# Tuning a minibinder against a FeoA-like domain

The target is a ferrous iron transporter FeoA-like domain-containing protein from Amedibacterium intestinale, or possibly one domain of it.

Target sequence: MRADQLKKGEIARIIHIDVEPFLKKRLFFMGVHEGGRIRYIMSSPFYDPLLFMAAGNWLLLRKDIAKQIEVEVGQ

Starting minibinder, 75 residues: LEEIADEILDIVARVDSVNEIMRRVKDILKPNLSLKEMYELLELLEKKYHEVSDGEAKYDTASLMVIVMYIIEQQ

Modelled complex:
Amino acid sequence: MRADQLKKGEIARIIHIDVEPFLKKRLFFMGVHEGGRIRYIMSSPFYDPLLFMAAGNWLLLRKDIAKQIEVEVGQ
Amino acid sequence: LEEIADEILDIVARVDSVNEIMRRVKDILKPNLSLKEMYELLELLEKKYHEVSDGEAKYDTASLMVIVMYIIEQQ
């Protein structure tokens, strides 16, 4: 499933990050990487951006970016 | 209230770290606004969101809205 499909408060393992290389590198330095964990917190009333927590970092991601992050709940 | 909204929008627009944005917005809102005033701030931000035409400004406003919503939930 994709990170934008998580329910409020869900924690998931990051399986694959399919974004442009510059953004992938930036996410890696923030602790967002394949094999890591990400938690969906909530979204604005307009469903964009989405607020996440990963490795102690707050993240504001556009929904189209969150769709490019493959995750697996329960791991 | 308008002055606070302008201050925290400037923070969102200028600061790169969401961790720092979260900290600074909390430090401004928690000691200065009641819960009712935080909801009023959220309404003001929604109005600003619809008034701005620039996509980056809309994103910044929506970003701040989700941060304020999170702070409200922590009360």
């Amino acid at each position: 499933m994709r990170a934008d499909q998580l329910k409020k408060g869900e924690i998931a393992r990051i399986i694959h990050i399919d974004v442009e290389p510059f953004l992938k590198k930036r996410l890696f330095f923030m602790g967002v990487h394949e094999g890591g964990r990400i938690r969906y917190i909530m979204s604005s009333p307009f469903y964009d951006p989405l607020l996440f927590m990963a490795a102690g970092n707050w993240l504001l991601l556009r929904k189209d970016i969150a769709k490019q992050i493959e995750v697996e709940v329960g791991q | 209230l308008e002055e606070i909204a302008d201050e925290i929008l400037d923070i969102v627009a200028r600061v790169d770290s969401v961790n720092e944005i979260m900290r600074r917005v909390k430090d401004i809102l928690k000691p200065n606004l009641s819960l009712k005033e935080m909801y009023e701030l959220l309404e003001l931000l929604e109005k600003k969101y619809h008034e701005v035409s620039d996509g980056e400004a809309k994103y910044d406003t929506a970003s701040l809205m989700v941060i304020v919503m999170y702070i409200i939930e922590q009360q």

The site is a largely hydrophobic strand surface, including target Met42, Leu51, Trp58 and Leu60, beside a loop bearing Ser44, Pro45, Phe46 and Pro49. Binder helix 2 brings Val18, Asn19 and Met22 to target Trp58, and helix 3 meets target Phe46. Binder helix 4 spans the site with Tyr59, Met65, Val66, Met69 and Tyr70, while its Glu73 forms a salt bridge with target Lys8.

None of these binders has been made or assayed, so all structures and binding effects are predictions. Each mutant is built on the running best, initially the starting design, and its substitutions are carried forward only if it improves on that design. Headings name binder residues.

## Tyr59 to Glu, Val66 to Ile

This mutant is a poorer predicted binder. In helix 4, Tyr59 rests against target Pro49 and Arg62, which glutamate only grazes. Ile66 reaches target Pro49 and Leu51 but leaves Met42, and binder Glu46 loses target Phe46. The added methyl group may not repay the loss of a broad aromatic surface.

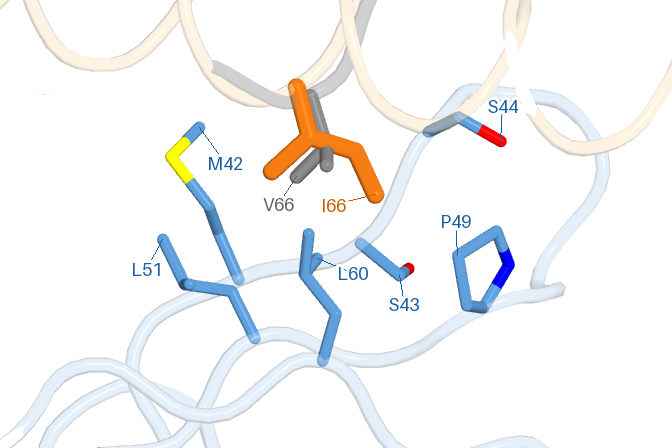
Val66 to Ile, with the old side chain in gray, the new one in orange, and target residues including Met42, Pro49 and Leu51 in blue. Here and below, any dashes link polar atoms that lie close in one sampled model; the text goes by what most predictions agree on, which may be fewer bonds.

## Tyr49 to Met, Ala62 to Leu

The pair is predicted to be tolerated, but brings no gain and is not kept. Met49 in helix 3 preserves the contact with target Phe46, and Leu62 in helix 4 joins it. Binder Met65 loses that same ring, so the packing seems to be redistributed more than improved.

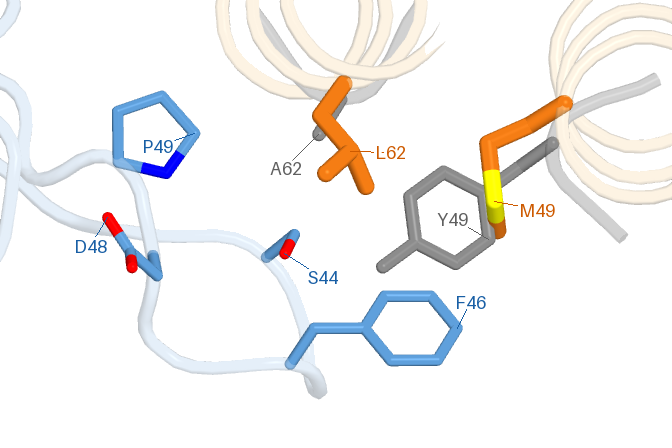
Ala62 to Leu and Tyr49 to Met, with target Ser44, Phe46, Asp48 and Pro49.

## Asn19 to His, Tyr70 to Phe

These substitutions are expected to hurt. Asn19 hydrogen-bonds to target Asn57 and the Trp58 backbone, whereas histidine merely leans on Trp58. Phe70 keeps the tyrosine's partners, which makes the missing hydrogen bonds the likelier cause.

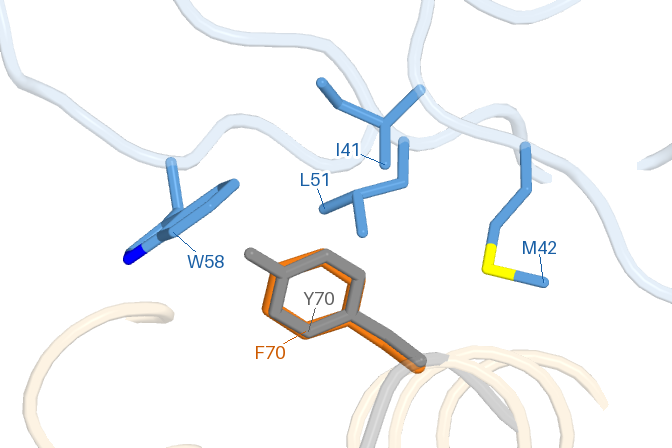
Tyr70 to Phe among target Ile41, Met42, Leu51 and Trp58.

## Ile8 to Leu, Gly55 to Ser

This combination is predicted to be advantageous and becomes the running best. Neither position, in helices 1 and 4 respectively, touches the target steadily before or after. The contacts do not explain the gain, though an effect on the binder's own fold is possible.

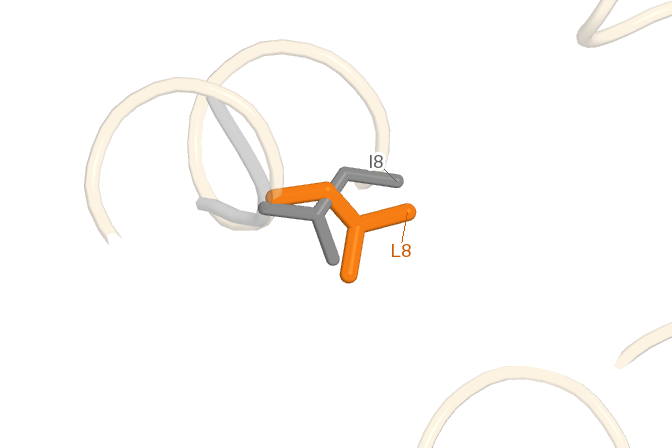
Ile8 to Leu, with no target residue near enough to draw.

## Tyr59 to Phe, Ser63 to Leu, Val66 to Leu, Tyr70 to Phe

Together these are predicted to be very damaging, and no reliable complex emerges. Helix 4 loses hydroxyl groups and gains bulk at Ser63, which skimmed target Pro49 and Leu60, and at Val66 in the middle of the site. Crowding is a plausible cause.

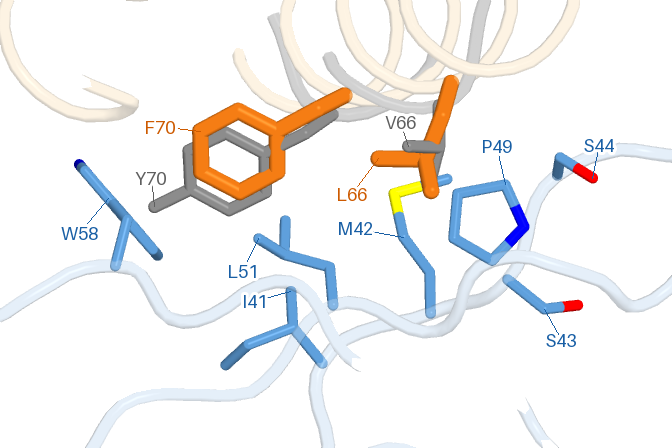
Val66 to Leu and Tyr70 to Phe near target Met42, Leu51 and Trp58.

## Asn19 to Asp, Met22 to Pro, His50 to Thr, Ala62 to Phe

The result is a far poorer predicted binder whose placement is uncertain. Proline may distort helix 2 where Met22 met target Trp58, and aspartate lacks the hydrogen-bond donor of the Asn19 side chain. The other substitutions alter the surroundings of target Phe46, so blame cannot be assigned.

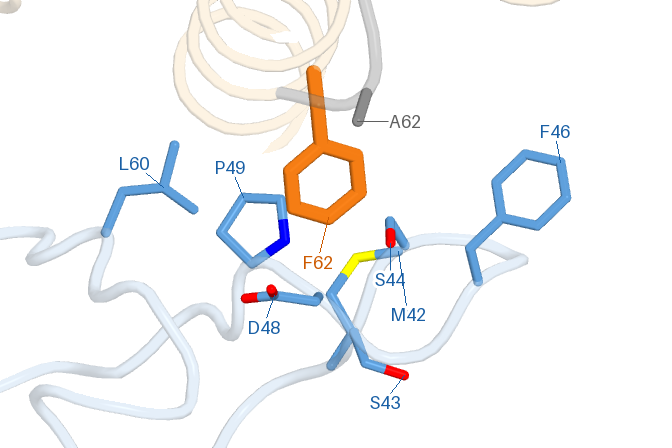
Ala62 to Phe beside target Ser44, Phe46, Asp48 and Pro49.

## Tyr59 to Asp, Tyr70 to Met

This pair is expected to hurt badly. Asp59 forms a salt bridge with target Arg62 but gives up Pro49, while Met70 holds target Met42, Leu51 and Trp58 but not Ile41. Charged groups pay a price for shedding water, so the ion pair may be a poor trade for aromatic packing.

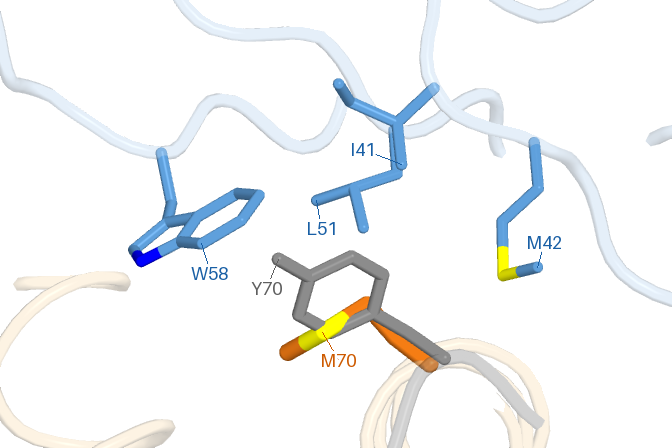
Tyr70 to Met, with target Ile41, Met42, Leu51 and Trp58.

## Pro31 to Ala, Ser55 to Gly

Predicted binding is essentially unchanged, and the running best retains Pro31 and Ser55. Neither position has a lasting target contact. Restoring Gly55 at no evident cost hints that Leu8 mattered more earlier, although Ala31 in helix 2 could mask a loss.

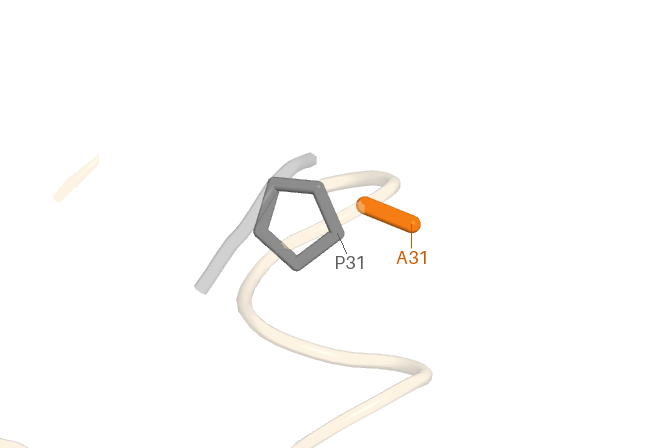
Pro31 to Ala, too far from the target for any of its residues to appear.

## Tyr49 to Val, Tyr59 to Trp, Ala62 to Gly, Ile67 to Lys

This set is predicted to be severely damaging, leaving no trustworthy bound arrangement. Valine offers target Phe46 less surface than Tyr49 did, glycine may loosen helix 4, and lysine brings charge near hydrophobic target Leu60. Any of these, or the larger ring at 59, could contribute.

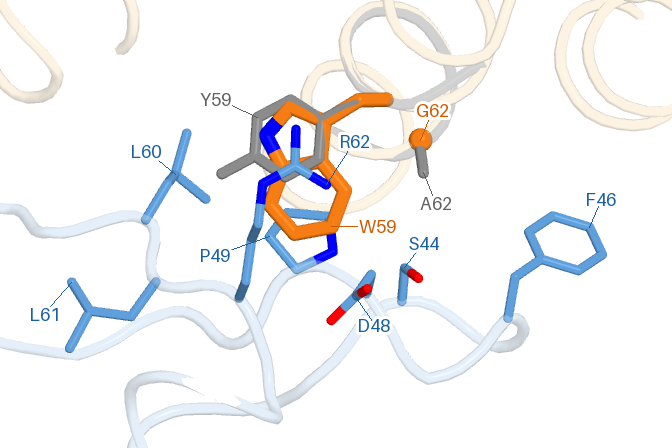
Tyr59 to Trp and Ala62 to Gly, laid onto the earlier design's pose near target Phe46, Pro49 and Arg62.

## Pro31 to Glu, Met65 to Trp, Met69 to Lys, Tyr70 to Gln

These substitutions are expected to help, and all enter the running best. Trp65 covers target Pro45 and Phe46, as methionine did, and adds Ser44. Lys69 keeps target Met42 but releases Pro45, and Gln70 retains target Met42, Leu51 and Trp58 without Ile41.

Nearby, binder Tyr59 gains target Asp48 and binder Val66 gains target Leu51. The broad indole plausibly suits the target loop, and removing Pro31, away from the interface, may steady helix 2, but no substitution can take sole credit.

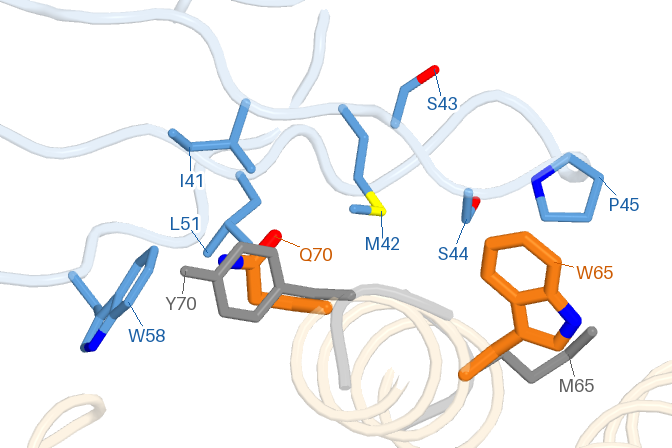
Tyr70 to Gln and Met65 to Trp, with target Met42, Ser44, Pro45, Leu51 and Trp58.

## Asn19 to Tyr, Glu46 to Asp, Val66 to Pro, Gln70 to Arg

A much poorer predicted binder results. Tyr19 forfeits the hydrogen bonds to target Gly56, Asn57 and Trp58, and the shorter Asp46 scarcely reaches target Phe46. Pro66 and Arg70 both lose target Leu51, with Arg70 also leaving Trp58. Proline may additionally strain helix 4.

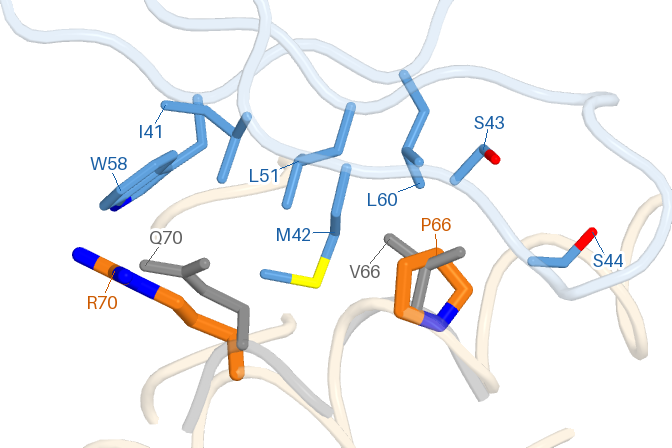
Val66 to Pro and Gln70 to Arg near target Met42, Ser44, Leu51 and Trp58.

## Ala62 to Tyr, Ser63 to Asp, Ile67 to Tyr, Lys69 to Phe

This helix 4 combination is expected to hurt greatly, and the binder cannot be placed with confidence. Ala62, Ser63 and Ile67 previously only brushed the target loop or target Leu60. Such light contact need not mean there is room for rings or a buried charge.

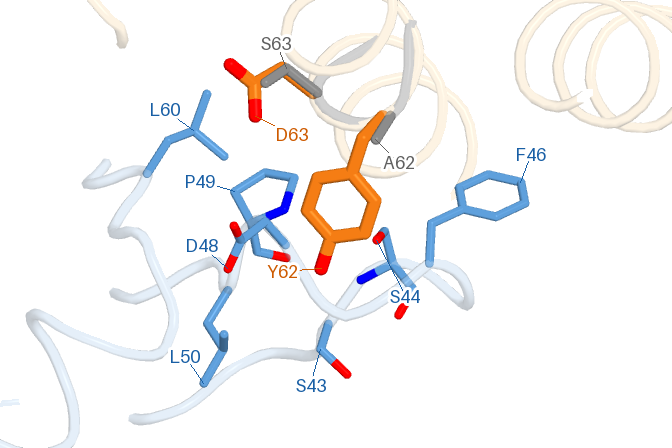
Ala62 to Tyr and Ser63 to Asp, superimposed on the earlier design's pose beside target Phe46, Asp48, Pro49 and Leu60.

## Glu46 to Pro, Tyr49 to Glu, Lys69 to Asn, Gln70 to Met

The predicted effect is strongly damaging. Binder positions 46 and 49 both let go of target Phe46, and Tyr59 shifts from target Asp48, Pro49 and Arg62 to Leu60. Asn69 and Met70 keep their predecessors' partners, pointing to the proline and new charge in helix 3 as likelier causes.

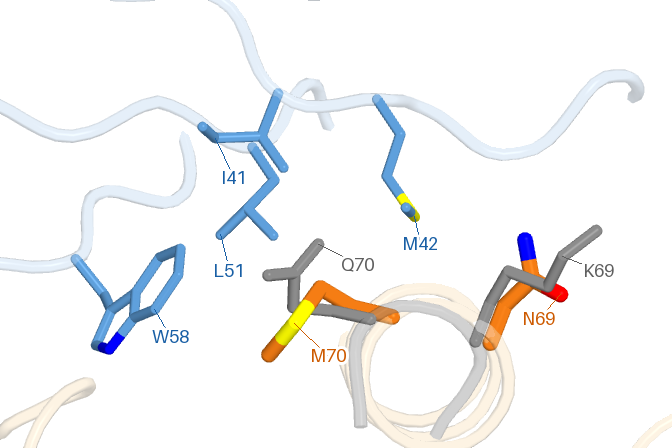
Gln70 to Met and Lys69 to Asn, with target Ile41, Met42, Leu51 and Trp58.

## Tyr49 to Leu, Tyr59 to Phe, Val66 to Thr, Gln70 to Asn

This mutant is a far poorer predicted binder. Leu49 adds target Tyr47, Thr66 hydrogen-bonds to the target Ser44 backbone, and Asn70 keeps glutamine's partners, while Phe59 loses target Asp48. These contacts hardly account for so large a drop, though burying a hydroxyl at 66 may be costly.

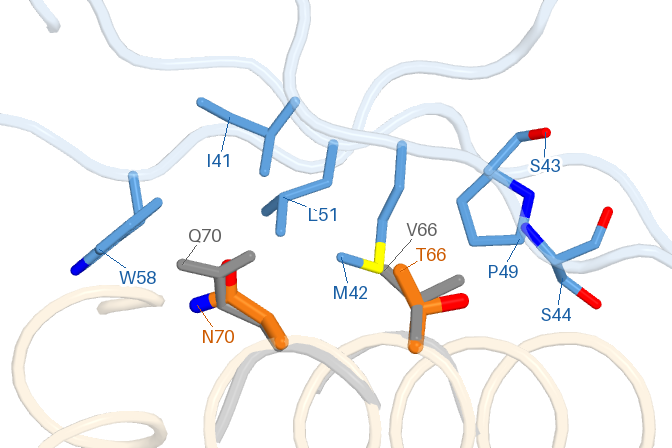
Val66 to Thr and Gln70 to Asn beside target Met42, Ser44, Leu51 and Trp58.

## Asn19 to Gln, Met22 to Glu, Val66 to Ala, Glu73 to Lys

These are expected to hurt severely, with no dependable model of the complex. Lys73 would face target Lys8 with a like charge, and Ala66 would offer less to target Met42 and Leu51. Around target Trp58, a longer amide at 19 and a charge at 22 may disturb hydrogen bonding and packing.

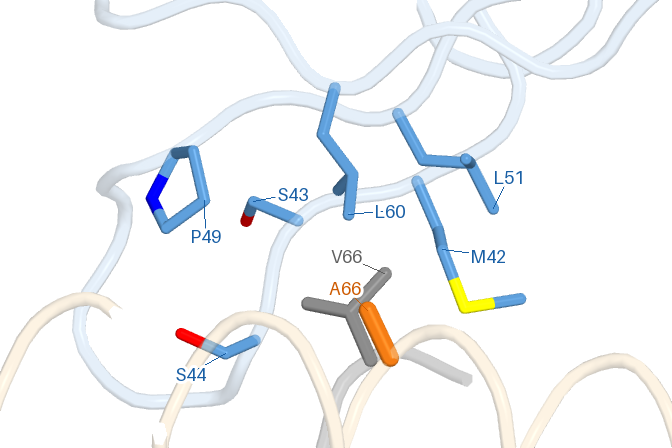
Val66 to Ala, with target Met42, Ser44 and Leu51.

## Glu46 to Ile, Tyr49 to Phe, Tyr59 to Leu, Val66 to Gln

The set is predicted to be highly damaging, and its bound position is unresolved. Glutamine puts a long polar group where valine met target Met42 and Leu51, while Leu59 removes the ring against target Pro49. Both are suspects, as are the helix 3 substitutions beside target Phe46.

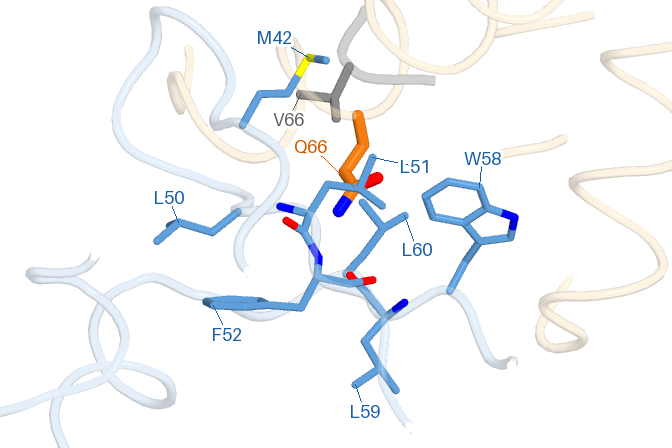
Val66 to Gln, overlaid on the earlier design's pose near target Met42, Leu51, Trp58 and Leu60.

## Val18 to Ile, Tyr59 to Phe, Ala62 to Leu, Ile67 to Met

Here the outcome is a much poorer predicted binder. Ile18 still meets target Trp58 and Leu60, Met67 still grazes Leu60, and Leu62 settles against target Ser44 and Phe46. Phe59 again loses target Asp48, and binder Glu46 loses target Phe46. The tyrosine hydroxyl may matter, but these modest shifts leave the size of the decline unexplained.

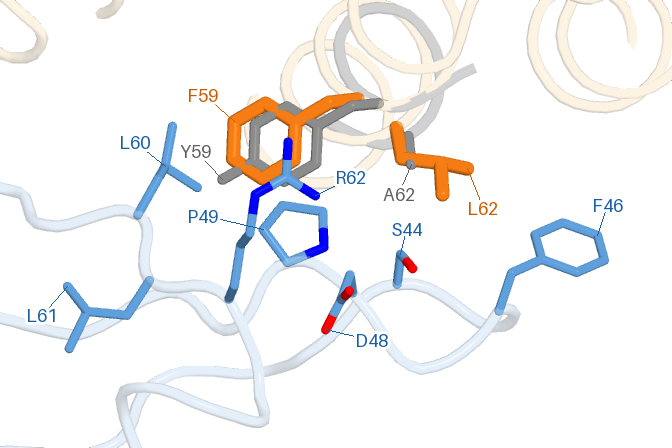
Tyr59 to Phe and Ala62 to Leu among target Phe46, Asp48, Pro49 and Arg62.

## Leu1 to Met, Asp6 to Lys, Ser53 to Lys, Thr61 to Ile

These substitutions are predicted to be advantageous and are kept. Positions 1 and 53 lie in loops, 6 in helix 1 and 61 in helix 4, and none holds a steady target contact before or after. Altered charge or fold stability could be responsible, but the contacts give no answer.

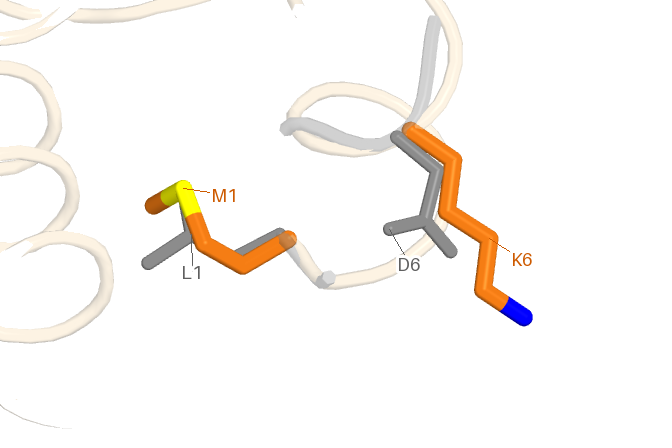
Leu1 to Met and Asp6 to Lys, with no target residue within drawing range.

## The final design and what the target wants

The best design overall is: MEEIAKELLDIVARVDSVNEIMRRVKDILKENLSLKEMYELLELLEKKYHEVKDSEAKYDIASLWVIVKQIIEQQ

It is a far better predicted binder than the start, with a confidently modelled interface. It carries Leu8 and Ser55, then Glu31, Trp65, Lys69 and Gln70, and finally Met1, Lys6, Lys53 and Ile61.

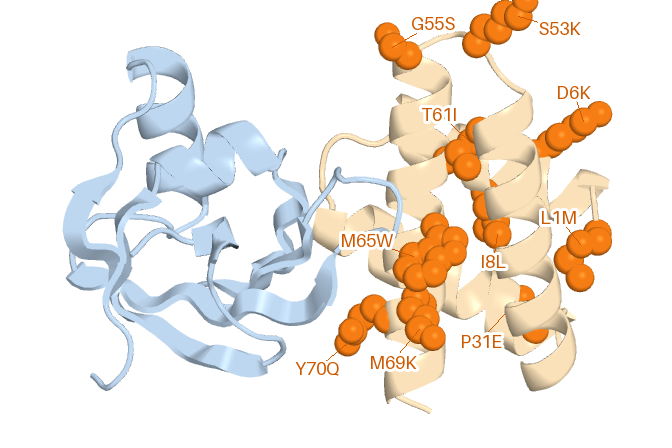
The final complex, with the target pale blue, the binder pale orange and side chains that differ from the start as orange spheres.

The predictions favor a short hydrogen-bonding amide at binder position 19, tyrosine at 59 against target Asp48, Pro49 and Arg62, and compact valine at 66 against target Met42 and Leu51. Every mutant replacing one of these fares worse, though always with other substitutions present.

They also favor hydrophobic Val18 and Met22 on target Trp58, and Glu46, Tyr49, Ala62 and Trp65 around target Phe46. Long polar side chains can serve at 69 and 70, where lysine and glutamine lie against target Met42, while acidic Glu73 complements target Lys8. Positions outside the interface deserve attention too.

The predictions argue against prolines in the contacting stretches of helix, aromatic rings at 62, new charges against the hydrophobic patch, and giving up packing for a single salt bridge.